# Tuning a nanobody against a DUF2283 protein

The target is a DUF2283 domain-containing protein from Oscillatoriales, possibly just one domain of it: MKIFIKFNSEGKIISISKLRFMPEGMEHPYGILEENEDVIEVPLTEELMQIETVELHDTYQIDIETKQLVKKT

The starting nanobody, numbered sequentially rather than by an antibody scheme: EVQLQASGGGLVQAGGSLRLSCAASGSNINVYSMAWYRQSPGKERELVAKSTRGGTTLADSVKGRFTISNDAAKNTVDLQMNSLKPEDTAVYYCNAEARVSPWGYEYDQDVWGQGTQVTVSS

Predicted starting complex, target first:
């Protein structure tokens, strides 16, 4: 399983995608990104595999400098 | 990819009404859940209204004042908010969850609106 997160320039999560497989040659499951958008693949952990997406959206954001998933303060 | 179009919101006096609209779109998508959430500063995010294939629900705090309307053929969920109170002041977020199947590979995707401010003045 792979998890991708699309986020905006403030680090707010816009979309979460969960895939079993990536088609060859595709780097992420999103179309053309807007100027203020970016996408990361997040490392799988047991917490992330079990968390509901509404809770992930509520409690997490992306650190813009490191582009890593972090809990909101 | 699933895309959302959300509209509505704004400033209204207590006792007033607002309508929030949200539509999901995209190629090769099967939307199975749409919802409105809200969050006030310093409070946890609250589910306001949810539409699934099993039916619709409203939060207890808004029953009798808010009405949910959904159209599965258009992938829309609208929230009619009547008898608004200052306590309804919050940022309202639309959410959709879909099965996406480009090229025959299925995966799950959810998408969140940017949020719309609803402010109810006394």
């Amino acid at each position: 399983m792979k998890i991708f997160i699309k986020f905006n320039s403030e680090g707010k999560i816009i979309s979460i995608s969960k895939l079993r497989f990536m088609p060859e040659g595709m780097e992420h499951p999103y179309g053309i990104l807007e100027e203020n958008e970016d996408v990361i693949e997040v490392p799988l952990t047991e917490e992330l595999m079990q968390i509901e997406t509404v809770e992930l959206h509520d409690t997490y954001q992306i650190d813009i400098e490191t582009k890593q998933l972090v809990k909101k303060t | 990819e699933v895309q959302l179009q959300a509209s509505g919101g704004g400033l209204v006096q207590a006792g007033g009404s607002l309508r929030l609209s949200c539509a999901a779109s995209g190629s090769n998508i099967n939307v199975y859940s749409m919802a409105w959430y809200r969050q006030s500063p310093g409070k946890e995010r609250e589910l306001v209204a949810k539409s699934t294939r099993g039916g619709t629900t409203l939060a207890d705090s808004v029953k009798g004042r808010f009405t949910i309307s959904n159209d599965a053929a258009k992938n829309t969920v609208d929230l009619q908010m009547n008898s608004l109170k200052p306590e309804d002041t919050a940022v309202y977020y639309c959410n959709a969850e879909a099965r996406v199947s480009p090229w025959g590979y299925e995966y799950d995707q959810d998408v969140w609106g940017q949020g719309t401010q609803v402010t109810v003045s006394s």

All structures and binding outcomes here are computed, not measured.

## 1. Tyr107Leu and Val111His

These two swaps in the binder's CDR3 loop give a large predicted loss against the starting design, our first baseline. Tyr107 normally rests against the target's Leu19 and Pro29 and hydrogen-bonds to the Pro29 backbone, while Val111 touches target Ser15. Leucine cannot make that bond and histidine needs more room, but the variant has no reliable pose to show which matters.

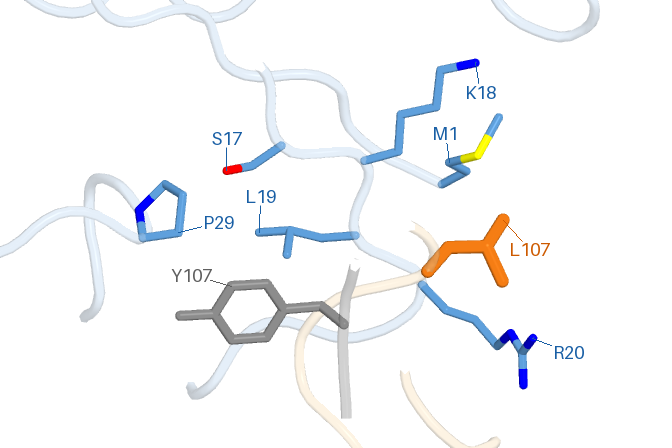
Tyr107Leu near target Leu19 and Pro29, with the old side chain gray, the new one orange and target residues blue. Throughout, dashed lines are the polar contacts of just the one model drawn; the text counts only contacts that most of the models share.

## 2. Tyr107Arg and Asp110Ala

The predicted loss is large, and the model cannot place the binder with confidence. Arginine brings charge to the nonpolar Leu19 and Pro29 patch of the target. Alanine gives up Asp110's side-chain hydrogen bonds to target Thr53 and the Ile16 backbone. Either could contribute.

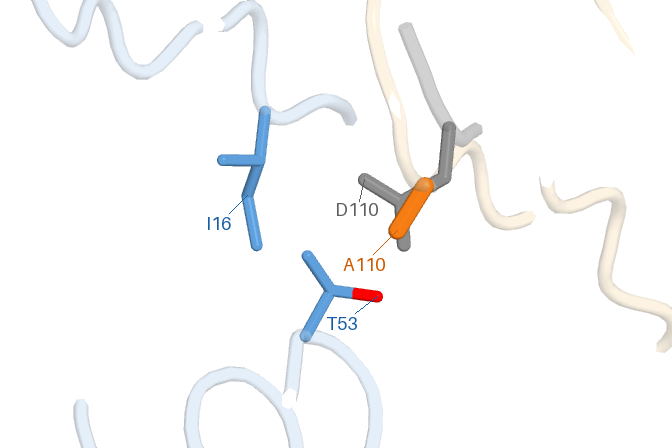
Asp110Ala, laid onto the baseline pose, near target Ile16 and Thr53.

## 3. Ser101Thr and Tyr107His

Again there is a large predicted loss and no dependable pose. Binder Ser101 has no lasting contact with the target, so suspicion falls on position 107. Histidine's smaller, more polar ring may cover target Leu19 and Pro29 poorly.

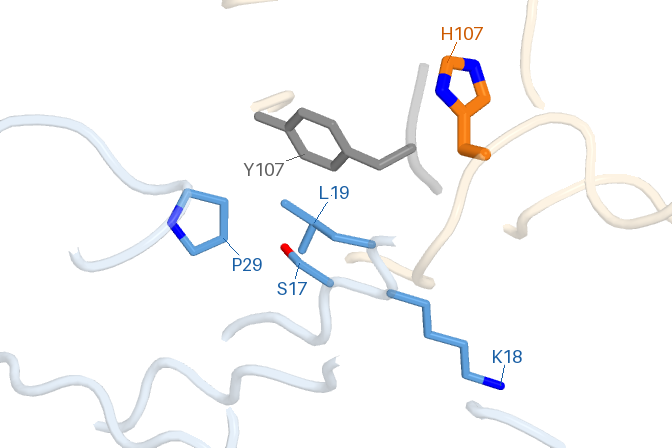
Tyr107His, laid onto the baseline pose, near target Leu19 and Pro29.

## 4. Tyr107Asn and Asp110Glu

This variant shows a predicted loss. Asn107 still touches target Leu19 but lets go of Pro29. The longer Glu110 keeps the main-chain bonds to target Ser15 and Ile16 and reaches Val54, yet lacks aspartate's side-chain hydrogen bonds. Framework Gln39 also loses its bond to target Asp58.

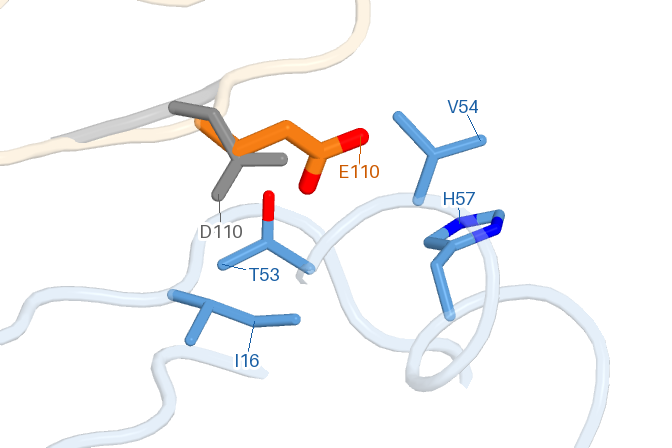
Asp110Glu beside target Ile16, Thr53 and Val54.

## 5. Tyr105Asn and Tyr107Ser

Together these bring a large predicted loss, leaving the pose uncertain. Binder Tyr105 only grazes target Pro23, whereas Tyr107 covers Leu19 and Pro29. Small polar residues probably leave too little surface to bury against this greasy region.

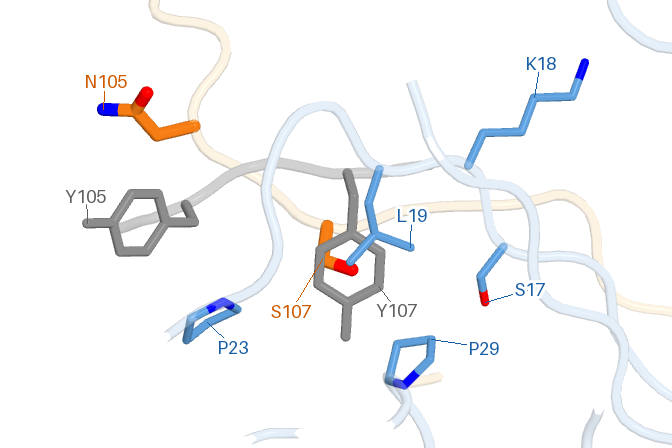
Tyr107Ser and Tyr105Asn, laid onto the baseline pose, near target Leu19, Pro23 and Pro29.

## 6. Asp108Glu and Val111Tyr

A large predicted loss follows, with no trustworthy placement. Binder Asp108 bonds to target Lys18 through its backbone, which glutamate could do equally well. The likelier problem is a bulky tyrosine where valine sits against target Ser15, though neither swap is tested alone.

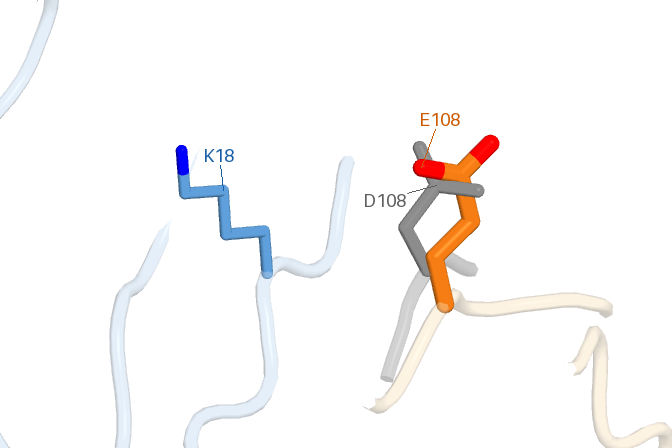
Asp108Glu next to target Lys18.

## 7. Asp108Ser and Asp110Leu

The result is a large predicted loss. Both positions keep their backbone bonds to the target strand, and Leu110 leans against target Thr53 and Val54. Asp110's side-chain bonds disappear, as does the link from binder Gln39 to target Asp58. These modest changes do not fully explain the size of the drop.

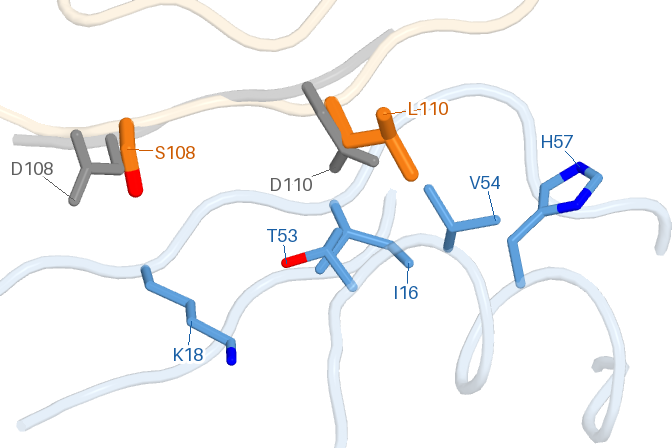
Asp110Leu and Asp108Ser near target Ile16, Lys18, Thr53 and Val54.

## 8. Tyr105Phe and Asp110Lys

This pair comes out as a predicted loss. Phe105 makes fuller contact, meeting target Phe21 and Pro23, but Lys110 holds on only through its backbone and leaves target Thr53. In the framework, Trp112 parts from target Val54 and Gln39 from target Asp58. A long, charged side chain may fit poorly beside this helix.

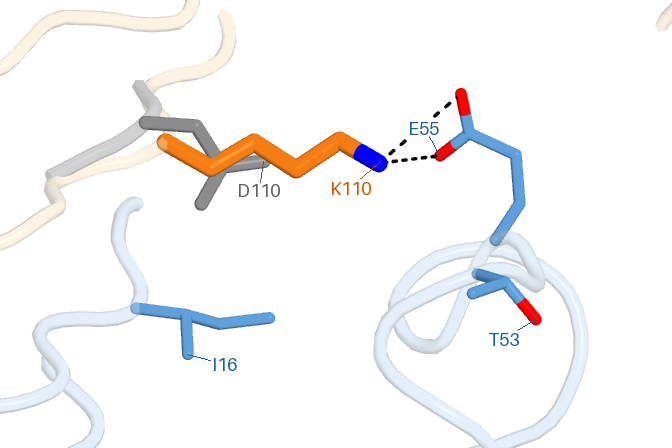
Asp110Lys near target Ile16, Thr53 and Glu55.

## 9. Trp103Tyr and Asp110Ser

These swaps yield a predicted gain and become the baseline. Ser110 keeps the backbone bonds and touches target Thr53, which now hydrogen-bonds to binder Glu97. Perhaps a small neutral residue makes room for that partner.

Several contacts are lost, however: Tyr103 gives up tryptophan's hold on target Met26, and Asp110's side-chain bonds and the Gln39 bond vanish. The contacts only partly explain the gain, and neither swap can take sole credit.

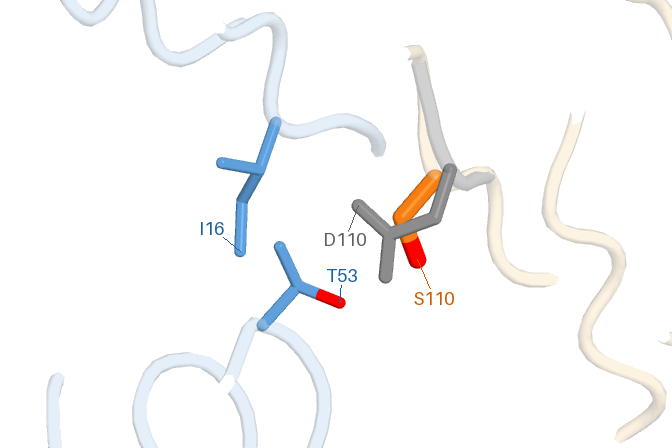
Asp110Ser beside target Ile16 and Thr53.

## 10. Ser110Asp and Val111Lys

Here the predicted loss is large and the pose unresolved. The starting design already accommodates Asp110, which points toward Lys111. Valine only brushes target Ile14 and Ser15, yet this is the third larger replacement to accompany an uncertain pose, suggesting limited space.

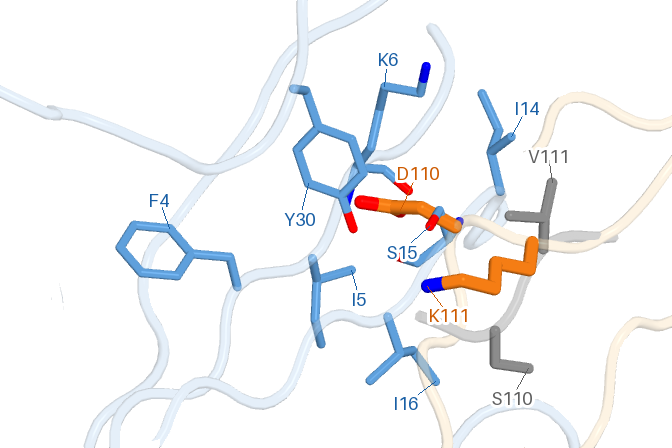
Ser110Asp and Val111Lys, laid onto the baseline pose, near target Lys6, Ile14, Ser15 and Ile16.

## 11. Tyr107Asn and Ser110Asn

The variant suffers a large predicted loss. Asn107 again abandons target Pro29. Asn110 hydrogen-bonds to target Thr53, but binder Glu97 stops doing so, and the backbone bond to target Ser15 goes. The salt bridge between framework Arg45 and target Asp58 breaks too, so one new bond comes with several lost.

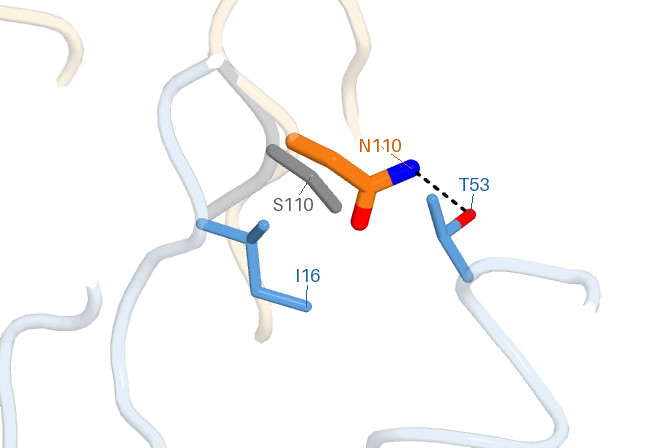
Ser110Asn near target Ile16 and Thr53.

## 12. Tyr105Arg and Tyr107Phe

These swaps produce a large predicted loss. Phe107 still covers target Leu19 and Pro29, but has no hydroxyl for the bond to Pro29's backbone. Arg105 touches target Phe21 in place of Pro23 and Met26, putting charge on a nonpolar surface. Binder Arg45 also loses its salt bridge.

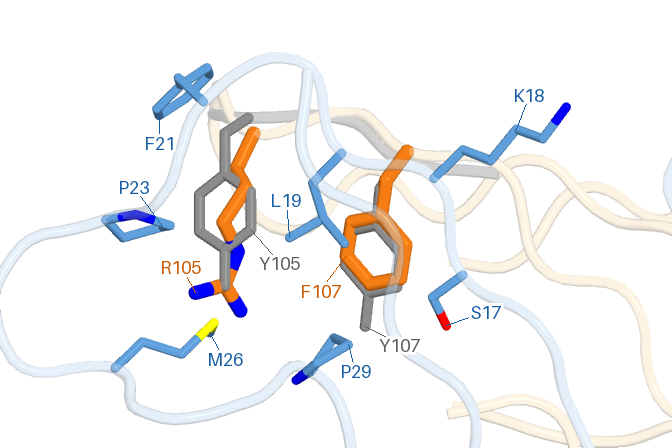
Tyr107Phe and Tyr105Arg near target Leu19, Phe21, Pro23, Met26 and Pro29.

## 13. Asp108Tyr and Ser110Trp

The outcome is a predicted loss. Tyr108 lies against target Lys18, and Trp110 spreads across target Ile16, Thr53, Val54 and His57. Meanwhile, binder Glu97 and Tyr107 lose their hydrogen bonds, and Gln109 shifts off target Tyr30. The bulky tryptophan may win its contacts by displacing its neighbours.

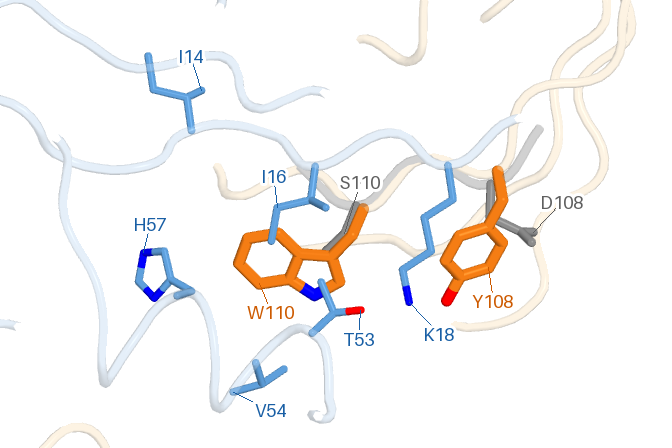
Ser110Trp and Asp108Tyr among target Ile16, Lys18, Thr53, Val54 and His57.

## 14. Tyr107Trp and Asp108Tyr

A predicted gain makes this pair the new baseline. Trp107 keeps target Leu19 and Pro29, adds Met22 and Met26, and moves its hydrogen bond to the Phe21 backbone. Tyr108 retains its main-chain bond while laying its ring against target Lys18 and Thr53. Binder Tyr103 and Tyr105 also gain contacts along this target loop. Broader nonpolar coverage plausibly explains the gain.

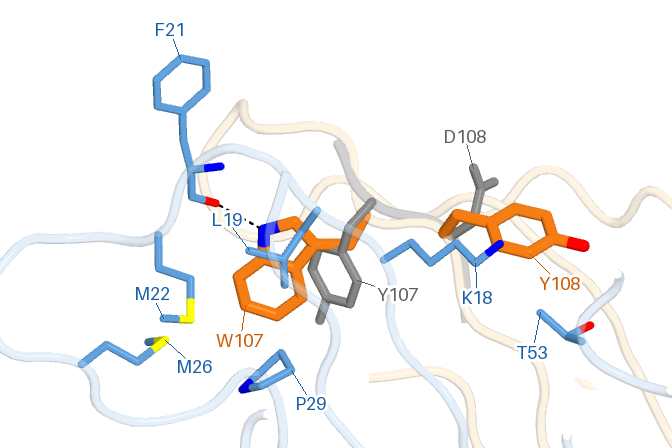
Tyr107Trp and Asp108Tyr near target Lys18, Leu19, Phe21, Met22, Met26, Pro29 and Thr53.

## 15. Pro102Gly and Tyr105Met

Another predicted gain results, and both swaps join the baseline. Flexible, nonpolar Met105 keeps target Phe21 and Pro23 and trades Met22 for Leu19. Gly102 has no stable target contact, but may let the loop relax.

Binder Tyr103 now reaches target Gly25, and Tyr108 replaces Glu97 as the hydrogen-bond partner of target Thr53. Trp107 loses its Phe21 bond and Met22 contact, so neither seems essential.

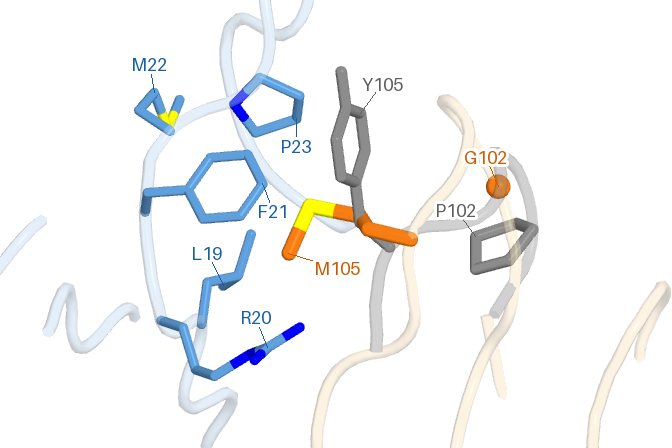
Tyr105Met and Pro102Gly, shown with target Leu19, Phe21, Met22 and Pro23.

## 16. Trp107Tyr and Tyr108Asp

Restoring these two starting residues causes a large predicted loss. Tyr107 regains its bond to target Pro29 but cannot reach Met26. Asp108 keeps only the backbone bond to target Lys18, and binder Tyr103 slips off target Pro23 and Gly25. Recovering the Glu97 bond to target Thr53 apparently does not compensate for the lost ring contacts.

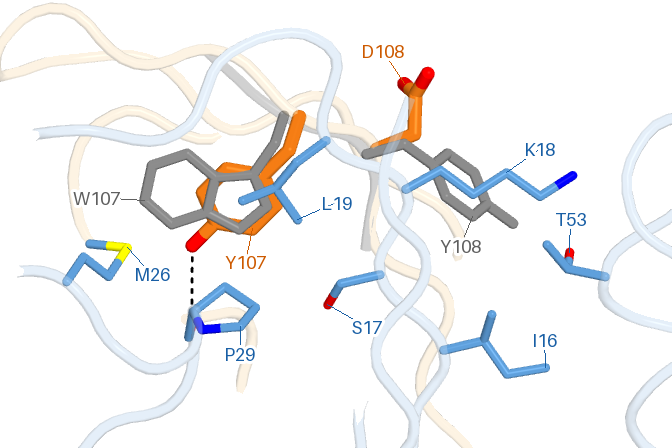
Trp107Tyr and Tyr108Asp near target Lys18, Leu19, Met26, Pro29 and Thr53.

## 17. Tyr103Arg and Val111Thr

Predicted binding is essentially unchanged, so the baseline stays. Arg103 keeps target Pro23 and exchanges Gly25 and Met26 for a hydrogen bond to the Glu24 backbone. Thr111, similar in size to valine, bonds to target Ser15, while binder Gln109 loses a bond to target Pro29. The trades appear to cancel.

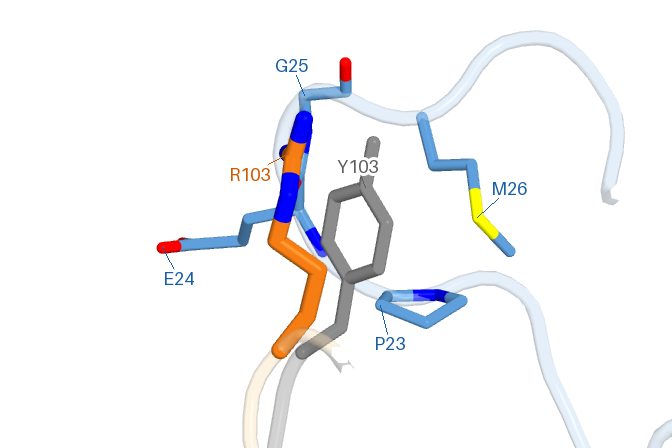
Tyr103Arg along target Pro23, Glu24, Gly25 and Met26.

## 18. Trp107Tyr and Tyr108Phe

This combination registers a predicted loss. Tyr107 again misses target Met26, and Phe108 rests against target Lys18 and Thr53 without tyrosine's hydrogen bond. Variant 16 differs only in having aspartate at 108 and fares worse, which supports the value of a ring there.

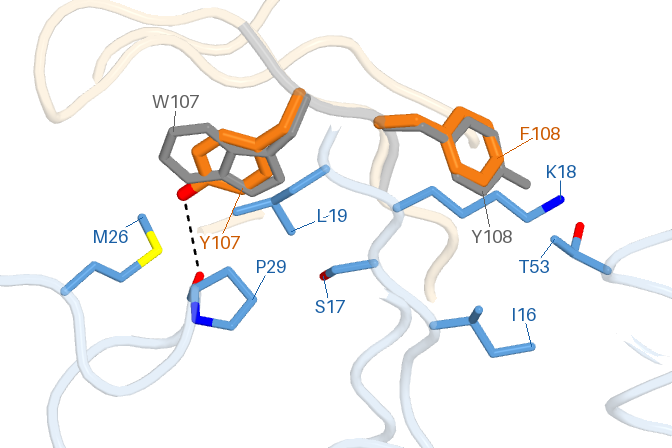
Tyr108Phe and Trp107Tyr near target Lys18, Leu19, Met26, Pro29 and Thr53.

## What this target wants

The best design is variant 15, carrying Pro102Gly, Trp103Tyr, Tyr105Met, Tyr107Trp, Asp108Tyr and Asp110Ser. It has a confidently modelled interface and a large predicted gain over the start.

Its sequence: EVQLQASGGGLVQAGGSLRLSCAASGSNINVYSMAWYRQSPGKERELVAKSTRGGTTLADSVKGRFTISNDAAKNTVDLQMNSLKPEDTAVYYCNAEARVSGYGMEWYQSVWGQGTQVTVSS

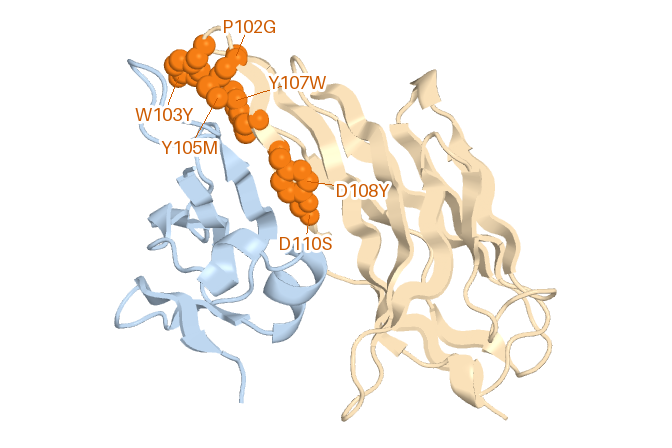
The final complex, with the target pale blue, the binder pale orange and side chains that differ from the start as orange spheres.

The predictions favor a binder that pairs its backbone with the target's Ile14 to Lys18 strand, using positions 108, 110 and 112, and covers the adjoining nonpolar loop. Tryptophan at binder position 107 and methionine at 105 suit the target's Leu19, Phe21, Pro23, Met26 and Pro29. Position 108 favors an aromatic ring against target Lys18, with tyrosine also bonding to Thr53. Small side chains fit best at 110 and 111, while 103 accommodates tyrosine or arginine.

Several unchanged binder residues complete the modelled interface. Glu1 and Arg45 form salt bridges with target Lys6 and Asp58, Gln109 bonds to target Ser17, and Tyr37 and Trp112 rest on the helix at Val54.

The predictions argue against small or charged residues at 107, bulk at 110 or 111, and asparagine or arginine at 105. Because every variant changes two residues, these preferences are inferred from patterns across pairs.